# Redesigning an antibody Fv against a CBS domain-containing protein

The target is a CBS domain-containing protein from *Mesorhizobium*, of which this sequence may be a single domain: MKSQAVLKPLTTARELVEAAIHFIPVGSIVSVRDIVAAVRKADPDLQVTDCELVETIMDRATLHGQFVCFDLRQV

The site spans two helical stretches, Leu16 to His22 and Asp34 to Ala42, together with a loop bearing Phe23, Ile24 and Pro25.

The starting binder is an antibody Fv: VH: QVQLQESGPGLVKPSETLSLTCTVSGFSRSINSIHWVRQAPGKGLEWLGVITDGVLTNYNTPFTSRLTISVDTSKNQFSLKLSSVTAADTAVYYCARGTSDGLPHWGQGTLVTVSS VL: EIVLTQSPDFQSVTPKEKVTITCRASQSVSSYLHWYQQKPDQSPKLLIKHVSTLVSGIPSRFSGSGSGTDFTLTINSLEAEDAATYYCQQINTLPLTFGQGTKLEIK

Structure prediction before any mutation:
């Protein structure tokens, strides 16, 4: 069970991820690294872990019929 | 309040490159998808492409070889370059911010005339 | 590419009358269909999103309906300020496409 303090940052993360991927075509490959970077740039104070953000990216990309490239640990 | 403003030369010679800038303000803690749309005089709206910074650039099929859309995030400036223009490229050019709700925010548009 | 075909292309209308504009898509666009109003020398203005949801500030005389491939914009009691060109747009599939437009004039 998650408190309101935890749910609000996750809701913000979901909204930002949605904004980042909405116009990506169905069947496209979505870079985890690029989306994480875009979200962190948009809201540097966002209180979610990279794990939580990656889960959000996977969930939203799946709903849009997109494929995910797990490249977060790239240099 | 998100505001968009197009700027650039109003006259471009045939075969040259049309270059426009869209300056976006009211832009905080959000990810923006900026679309370019044009309208030839007396004609309808034609979608050119979209950019989401660091994520996506996508062009309408007829323009894939001539169109470049880019962004300078530090200045909140989005650029459009269309190479090898002809009279058929004479139009009002708009930038617009897109969401899942369509294009709720548009710039005022700038007329570009392609003429010798 | 999804082609949107509007009907009619042009209509001259008496004030207070009901106006109906149709938009037909060459493929299903689900509910990702939006309507815009454009007055001369102005940018398009979003009127209706997702088929039937009025954008904040748009008068209630405007309404939208339809699903899949067949959509309708209705103006229940036309006012002089409604003279404009109206466009449907789909965002279901890239490239985004607009209908060819419907111009309304006041008789």
């Amino acid at each position: 069970m998650k408190s309101q303090a935890v749910l609000k940052p996750l809701t913000t993360a979901r909204e930002l991820v949605e904004a980042a991927i909405h116009f990506i075509p169905v069947g496209s490959i979505v870079s985890v690294r690029d989306i994480v970077a875009a979200v962190r740039k948009a809201d540097p104070d966002l209180q979610v872990t990279d794990c939580e953000l990656v889960e959000t990216i996977m969930d939203r990309a799946t709903l849009h019929g997109q494929f995910v490239c797990f490249d977060l640990r790239q240099v | 309040q998100v505001q968009l403003q197009e700027s650039g030369p109003g006259l471009v010679k045939p075969s040259e490159t049309l270059s426009l800038t869209c300056t976006v303000s009211g832009f905080s803690r959000s990810i923006n998808s900026i679309h370019w749309v044009r309208q030839a005089p007396g004609k309808g709206l034609e979608w050119l492409g979209v950019i989401t910074d660091g994520v996506l650039t996508n062009y309408n099929t007829p323009f894939t070889s001539r169109l470049t859309i880019s962004v300078d995030t530090s200045k909140n400036q989005f650029s459009l370059k269309l190479s090898s223009v002809t009279a058929a490229d004479t139009a009002v050019y708009y930038c617009a911010r897109g969401t899942s709700d369509g294009l709720p925010h548009w710039g005022q548009g700038t007329l570009v005339t392609v003429s010798s | 590419e999804i082609v949107l075909t509007q009907s009619p292309d042009f209509q001259s209308v008496t004030p207070k009358e009901k106006v109906t504009i149709t938009c037909r898509a060459s493929q299903s666009v689900s509910s990702y269909l939006h309507w815009y109003q454009q007055k001369p020398d102005q940018s398009p203005k979003l009127l209706i999103k997702h088929v039937s949801t009025l954008v904040s500030g748009i008068p209630s005389r405007f309404s939208g309906s339809g699903s899949g491939t067949d959509f309708t914009l209705t103006i229940n009691s036309l006012e002089a300020e409604d003279a404009a060109t109206y466009y449907c747009q789909q965002i279901n599939t890239l490239p985004l496409t607009f209908g060819q437009g419907t111009k309304l004039e006041i008789k």

Numbering is sequential along each chain. Binder residues are marked VH or VL, and unmarked residues belong to the target. Each variant is compared with the template, the best design so far. All structures and outcomes are computed, and none comes from an assay.

## VH I31L

The thing to know about VH I31L is that it weakens the predicted interaction. VH Ile31, in CDR-H1, nestles among Leu16, Ala19, Ala20, Ala38, Val39 and Ala42, whereas the leucine variant cannot be placed reliably. The two side chains are equal in size, so this hydrophobic pocket probably discriminates by shape.

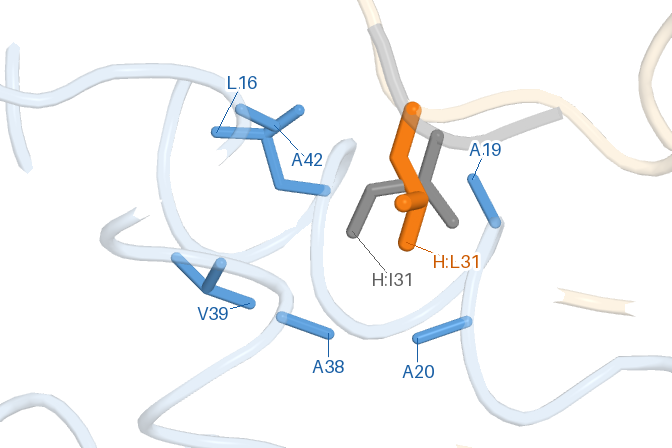
VH I31L beside Leu16, Ala19, Ala38 and Val39, with the old side chain gray, the new one orange and target residues blue. The close-ups each come from a single predicted structure, whose polar contacts are dashed; the text goes by what most predictions agree on, which may be fewer bonds.

## VH N58W and VL L94F

The sequence containing VH N58W and VL L94F is predicted to bind much more loosely. VH Asn58, in CDR-H2, has no consistent partner, while VL Leu94, in CDR-L3, rests on Pro25. The variant's binding mode is uncertain, and either aromatic ring might crowd the interface.

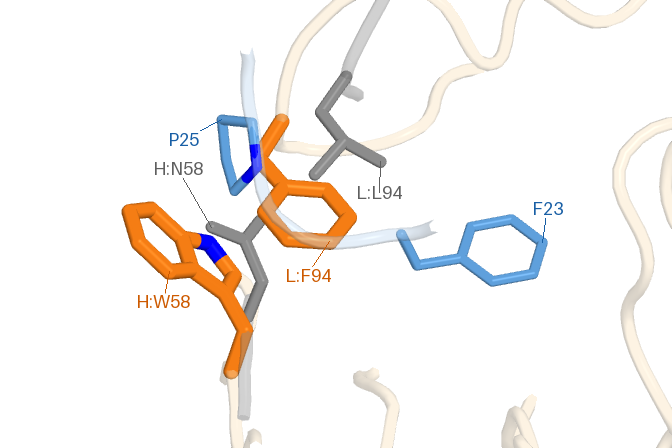
VL L94F and VH N58W with Phe23 and Pro25.

## VH L56Y and VH G98K

Applied to this binder, VH L56Y and VH G98K are predicted to be strongly detrimental. VH Leu56, in CDR-H2, lies against Phe23 and Ile24, and VH Gly98, in CDR-H3, grazes Phe23. No dependable complex emerges after the changes, perhaps because added bulk or charge suits this nonpolar patch poorly.

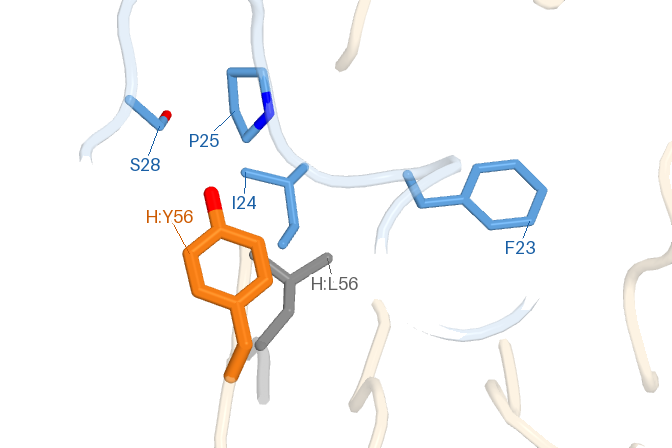
VH L56Y overlaid on the template's pose, near Phe23, Ile24 and Pro25.

## VH S30I and VH T52F

In the model, VH S30I with VH T52F appears highly detrimental to binding. VH Ser30, in CDR-H1, lightly touches Leu16 and Ala42, as VH Thr52, in CDR-H2, does Ala19 and Ala20. The new contacts are unresolved, but one or both positions may lack room for a much larger group.

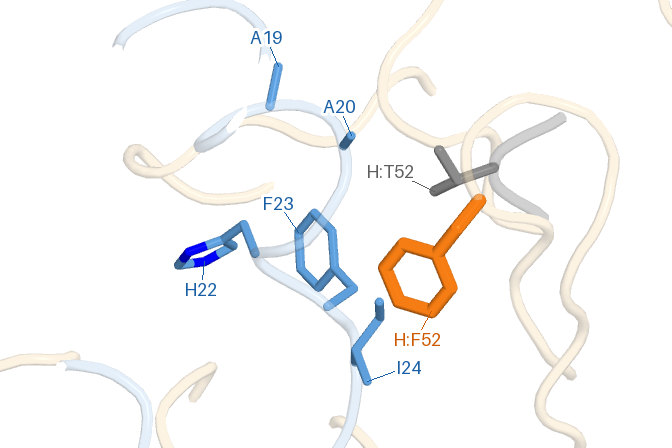
VH T52F overlaid on the template's pose, near Ala19, Ala20 and Phe23.

## VH S30D and VH I31L

The variant with VH S30D and VH I31L shows greatly reduced predicted binding and has no trustworthy pose. The leucine alone costs less, which suggests that aspartate adds its own penalty, possibly by putting charge where serine skims the nonpolar Leu16 and Ala42.

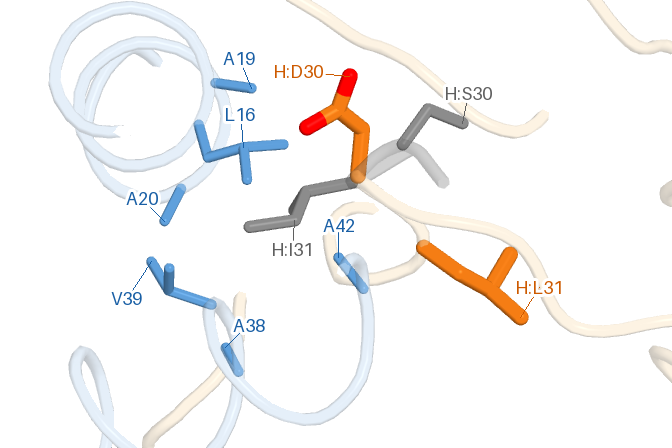
VH I31L and VH S30D with Leu16, Ala20, Val39 and Ala42.

## VH I31L and VH L56F

Together, VH I31L and VH L56F weaken the modelled interaction. They alter both the pocket residue and the leucine covering Phe23 and Ile24, leaving the geometry in doubt. The outcome resembles that of VH I31L alone, so phenylalanine offers no evident rescue.

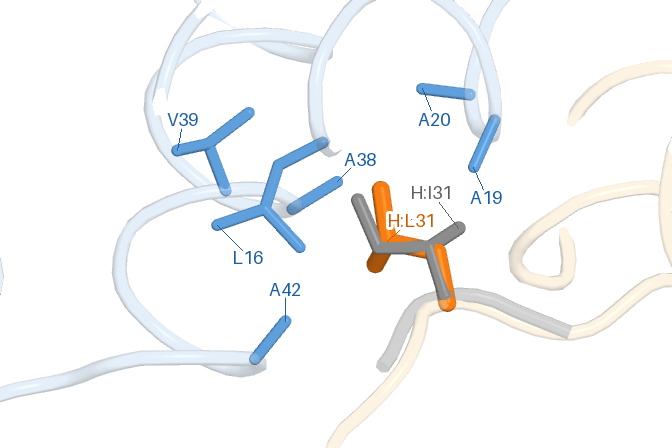
VH I31L among Leu16, Ala19, Ala20, Ala38, Val39 and Ala42.

## VH S30E and VH G54K

The sequence containing VH S30E and VH G54K is expected to bind far more loosely. VH Ser30 borders Leu16 and Ala42, and VH Gly54, in CDR-H2, just reaches Asp34. Lysine could in principle pair with that aspartate, but no reliable structure supports this. Long, charged side chains may fit poorly in place of such small residues.

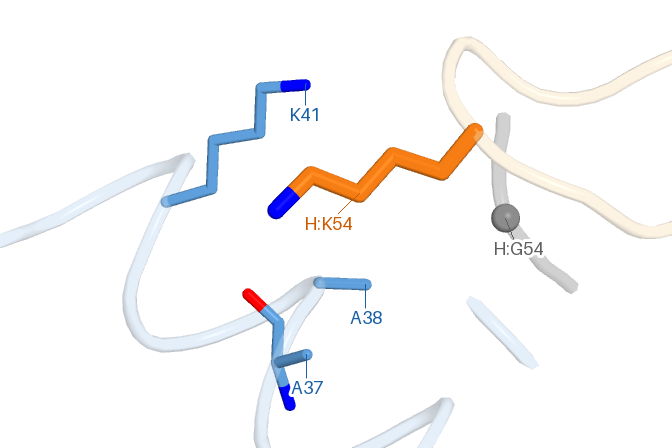
VH G54K overlaid on the template's pose, near Ala37, Ala38 and Lys41.

## VH R29L

Applied to this binder, VH R29L is predicted to be detrimental. VH Arg29, in CDR-H1, forms salt bridges with Asp43 and Asp45. The variant's placement is unclear, but leucine cannot pair with acids, which plausibly explains the loss. The starting design remains the template.

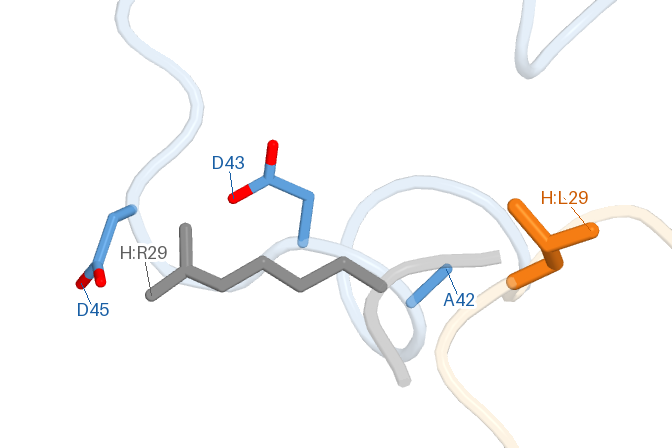
VH R29L overlaid on the template's pose, near Ala42, Asp43 and Asp45.

## VH T52V and VH S100P

VH T52V with VH S100P appears beneficial to predicted binding. In CDR-H3, VH Ser100 contacts only His22, whereas proline lies against Glu18, Ala19 and His22. Valine at VH 52 keeps threonine's light touch on Ala20 but not on Ala19, and VL Leu96 gains contact with Phe23. Proline's ring may supply both nonpolar surface and loop rigidity, although neither change is tested alone. Both enter the template.

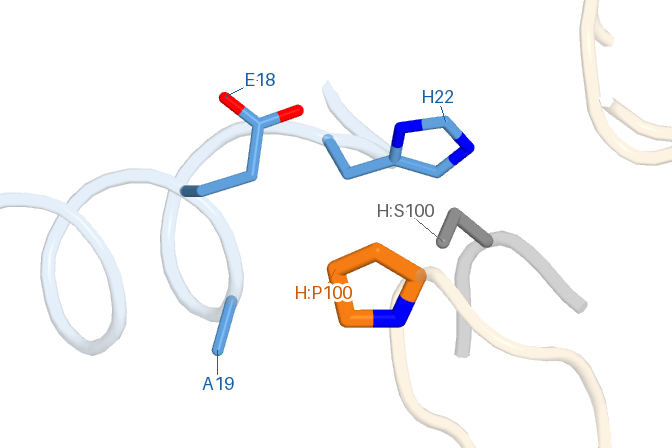
VH S100P with Glu18, Ala19 and His22.

## VH D53I and VL Y32P

The variant with VH D53I and VL Y32P shows sharply reduced computed binding. In the template, VH Asp53 of CDR-H2 forms a salt bridge with Lys41, and VL Tyr32 of CDR-L1 leans on His22. The variant finds no convincing orientation. Losing either the charge or the aromatic ring could be responsible.

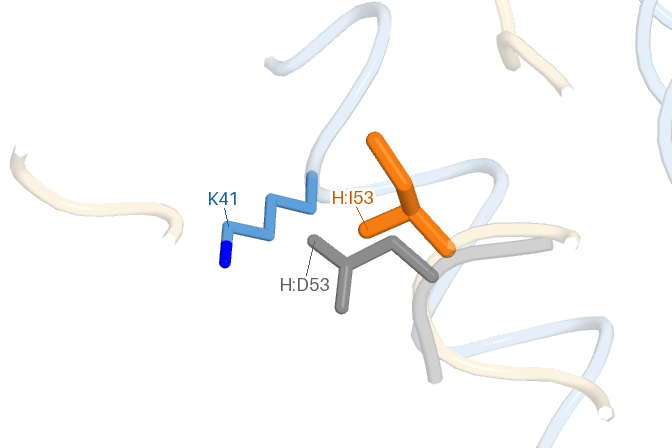
VH D53I with Lys41.

## VH S30G and VH L56N

The thing to know about VH S30G and VH L56N is that together they strengthen the predicted interaction. Serine's glancing contacts give way to a backbone-to-backbone hydrogen bond between VH Gly30 and Ala42, perhaps permitted by glycine's flexibility. VH Asn56 retains packing against Ile24 and trades leucine's packing against Phe23 for a hydrogen bond to its backbone. VH Val50 also now meets Phe23. Even a hydrophobic patch offers polar partners in its main chain. Both changes are carried forward.

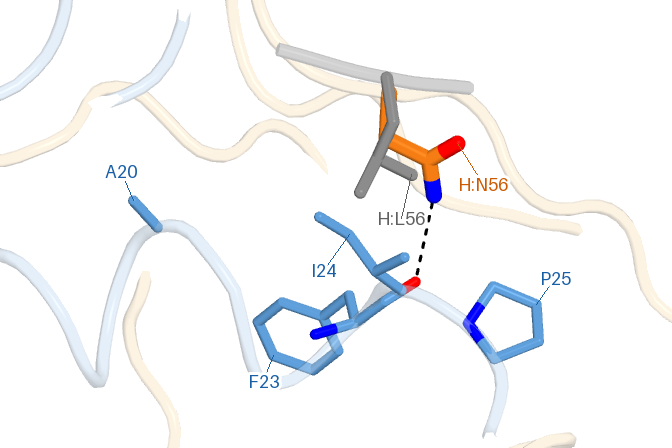
VH L56N with Ala20, Phe23, Ile24 and Pro25.

## VH I31V and VH S33R

The sequence containing VH I31V and VH S33R is predicted to bind much more loosely. Valine shortens the side chain that fills the helical pocket, while arginine replaces a CDR-H1 serine that brushes Ala19 and Phe23. Without a credible pose, an underfilled pocket and a misplaced bulky charge both remain possible causes.

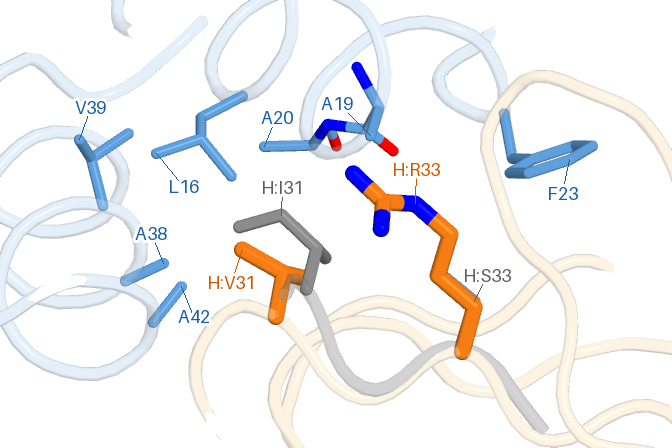
VH I31V and VH S33R overlaid on the template's pose, near Leu16, Ala19, Phe23 and Ala38.

## VH S33I

Applied to this binder, VH S33I is predicted to be beneficial. Isoleucine packs against Ala19 and Phe23, which serine scarcely reaches, and VH Ile31 regains its contact with Val39. A branched hydrocarbon apparently fills a nonpolar gap here. The change joins the template.

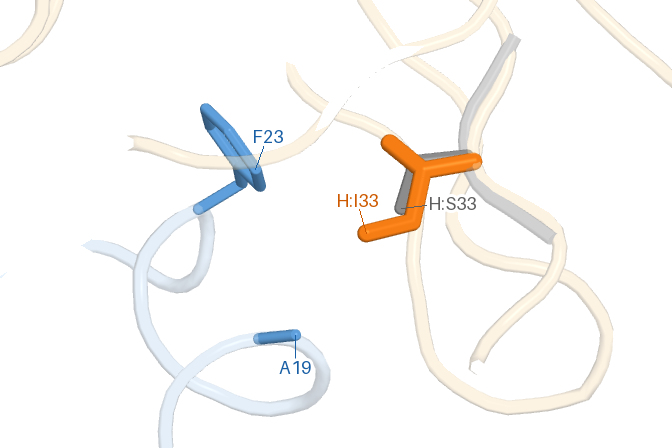
VH S33I with Ala19 and Phe23.

## VH D53N and VL L94A

VH D53N with VL L94A appears detrimental to modelled binding. Neutral VH Asn53 loses the salt bridge to Lys41 and only grazes Ala38. VL Ala94 makes no lasting contact where leucine covers Phe23 and Pro25. A new hydrogen bond from VH Asn58 to the Phe23 backbone seemingly cannot offset these losses, and the template stands.

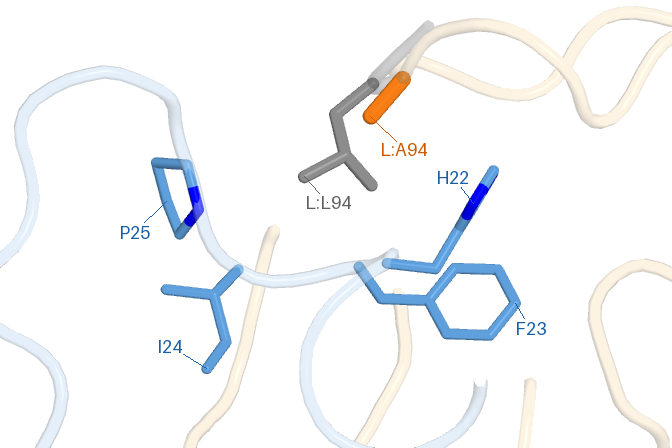
VL L94A with His22, Phe23, Ile24 and Pro25.

## VH G54N and VL I91M

The variant with VH G54N and VL I91M shows greatly reduced predicted binding. In CDR-L3, methionine preserves the backbone hydrogen bond of VL Ile91 to His22 but loses its packing against Phe23. VH Asn54 still skims Asp34 and adds only a faint contact with Ala38. Elsewhere, VH Ile31 loses Ala19 and VH Val55 loses Ile24, suggesting that the disturbance spreads across the interface.

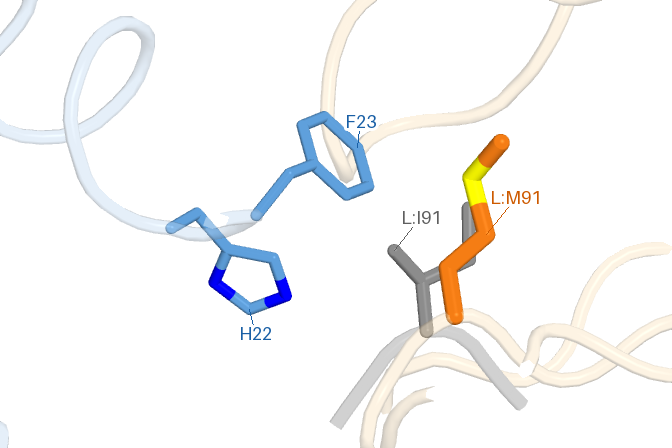
VL I91M with His22 and Phe23.

## VH V50Y and VL L94F

Together, VH V50Y and VL L94F severely weaken the computed interaction. VH Val50, in CDR-H2, and VL Leu94 both press against Phe23, and the leucine also reaches Pro25. The variant has no well-defined arrangement, possibly because the space around Phe23 cannot accept more rings. Neither change is kept.

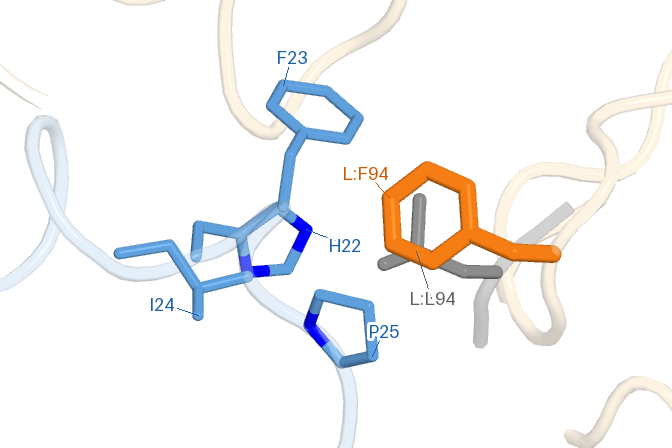
VL L94F with His22, Phe23, Ile24 and Pro25.

## The resulting design

The best design carries VH S30G, S33I, T52V, L56N and S100P, with VL unchanged. It is predicted to bind far better than the start, and its interface is modelled with confidence.

Its sequence is: VH: QVQLQESGPGLVKPSETLSLTCTVSGFSRGINIIHWVRQAPGKGLEWLGVIVDGVNTNYNTPFTSRLTISVDTSKNQFSLKLSSVTAADTAVYYCARGTPDGLPHWGQGTLVTVSS VL: EIVLTQSPDFQSVTPKEKVTITCRASQSVSSYLHWYQQKPDQSPKLLIKHVSTLVSGIPSRFSGSGSGTDFTLTINSLEAEDAATYYCQQINTLPLTFGQGTKLEIK

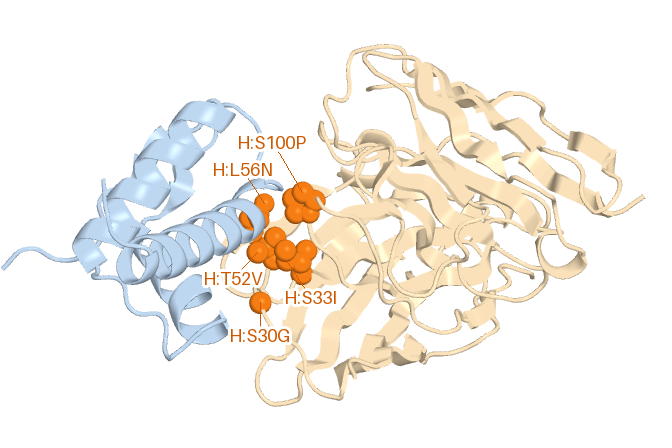
The whole complex, with the target pale blue, the binder pale orange and side chains that differ from the start as orange spheres.

## What this target wants from a binder

The predictions favor closely fitted aliphatic side chains at two centers. VH Ile31 fills the pocket between the helices. Phe23 is surrounded by VH Ile33, VH Val50, VH Val52, VH Pro100, VL Ile91, VL Leu94 and VL Leu96, joined by the ring of VH His35. Nearby, VH Val55 covers Ile24 and Ile35.

Around this core, they favor an acid at VH 53 for Lys41, and the combination of glycine at VH 30 with asparagine at VH 56, which hydrogen bonds to the Phe23 backbone. Arginine is preferred to leucine at VH 29 in the starting design, although its salt bridges are not among the final contacts.

The predictions disfavor leucine at VH 31. They also disfavor variants that add aromatic bulk around Phe23 or charge at VH 30, 33, 54 or 98, though these warnings rest on paired changes and are less certain for any single position.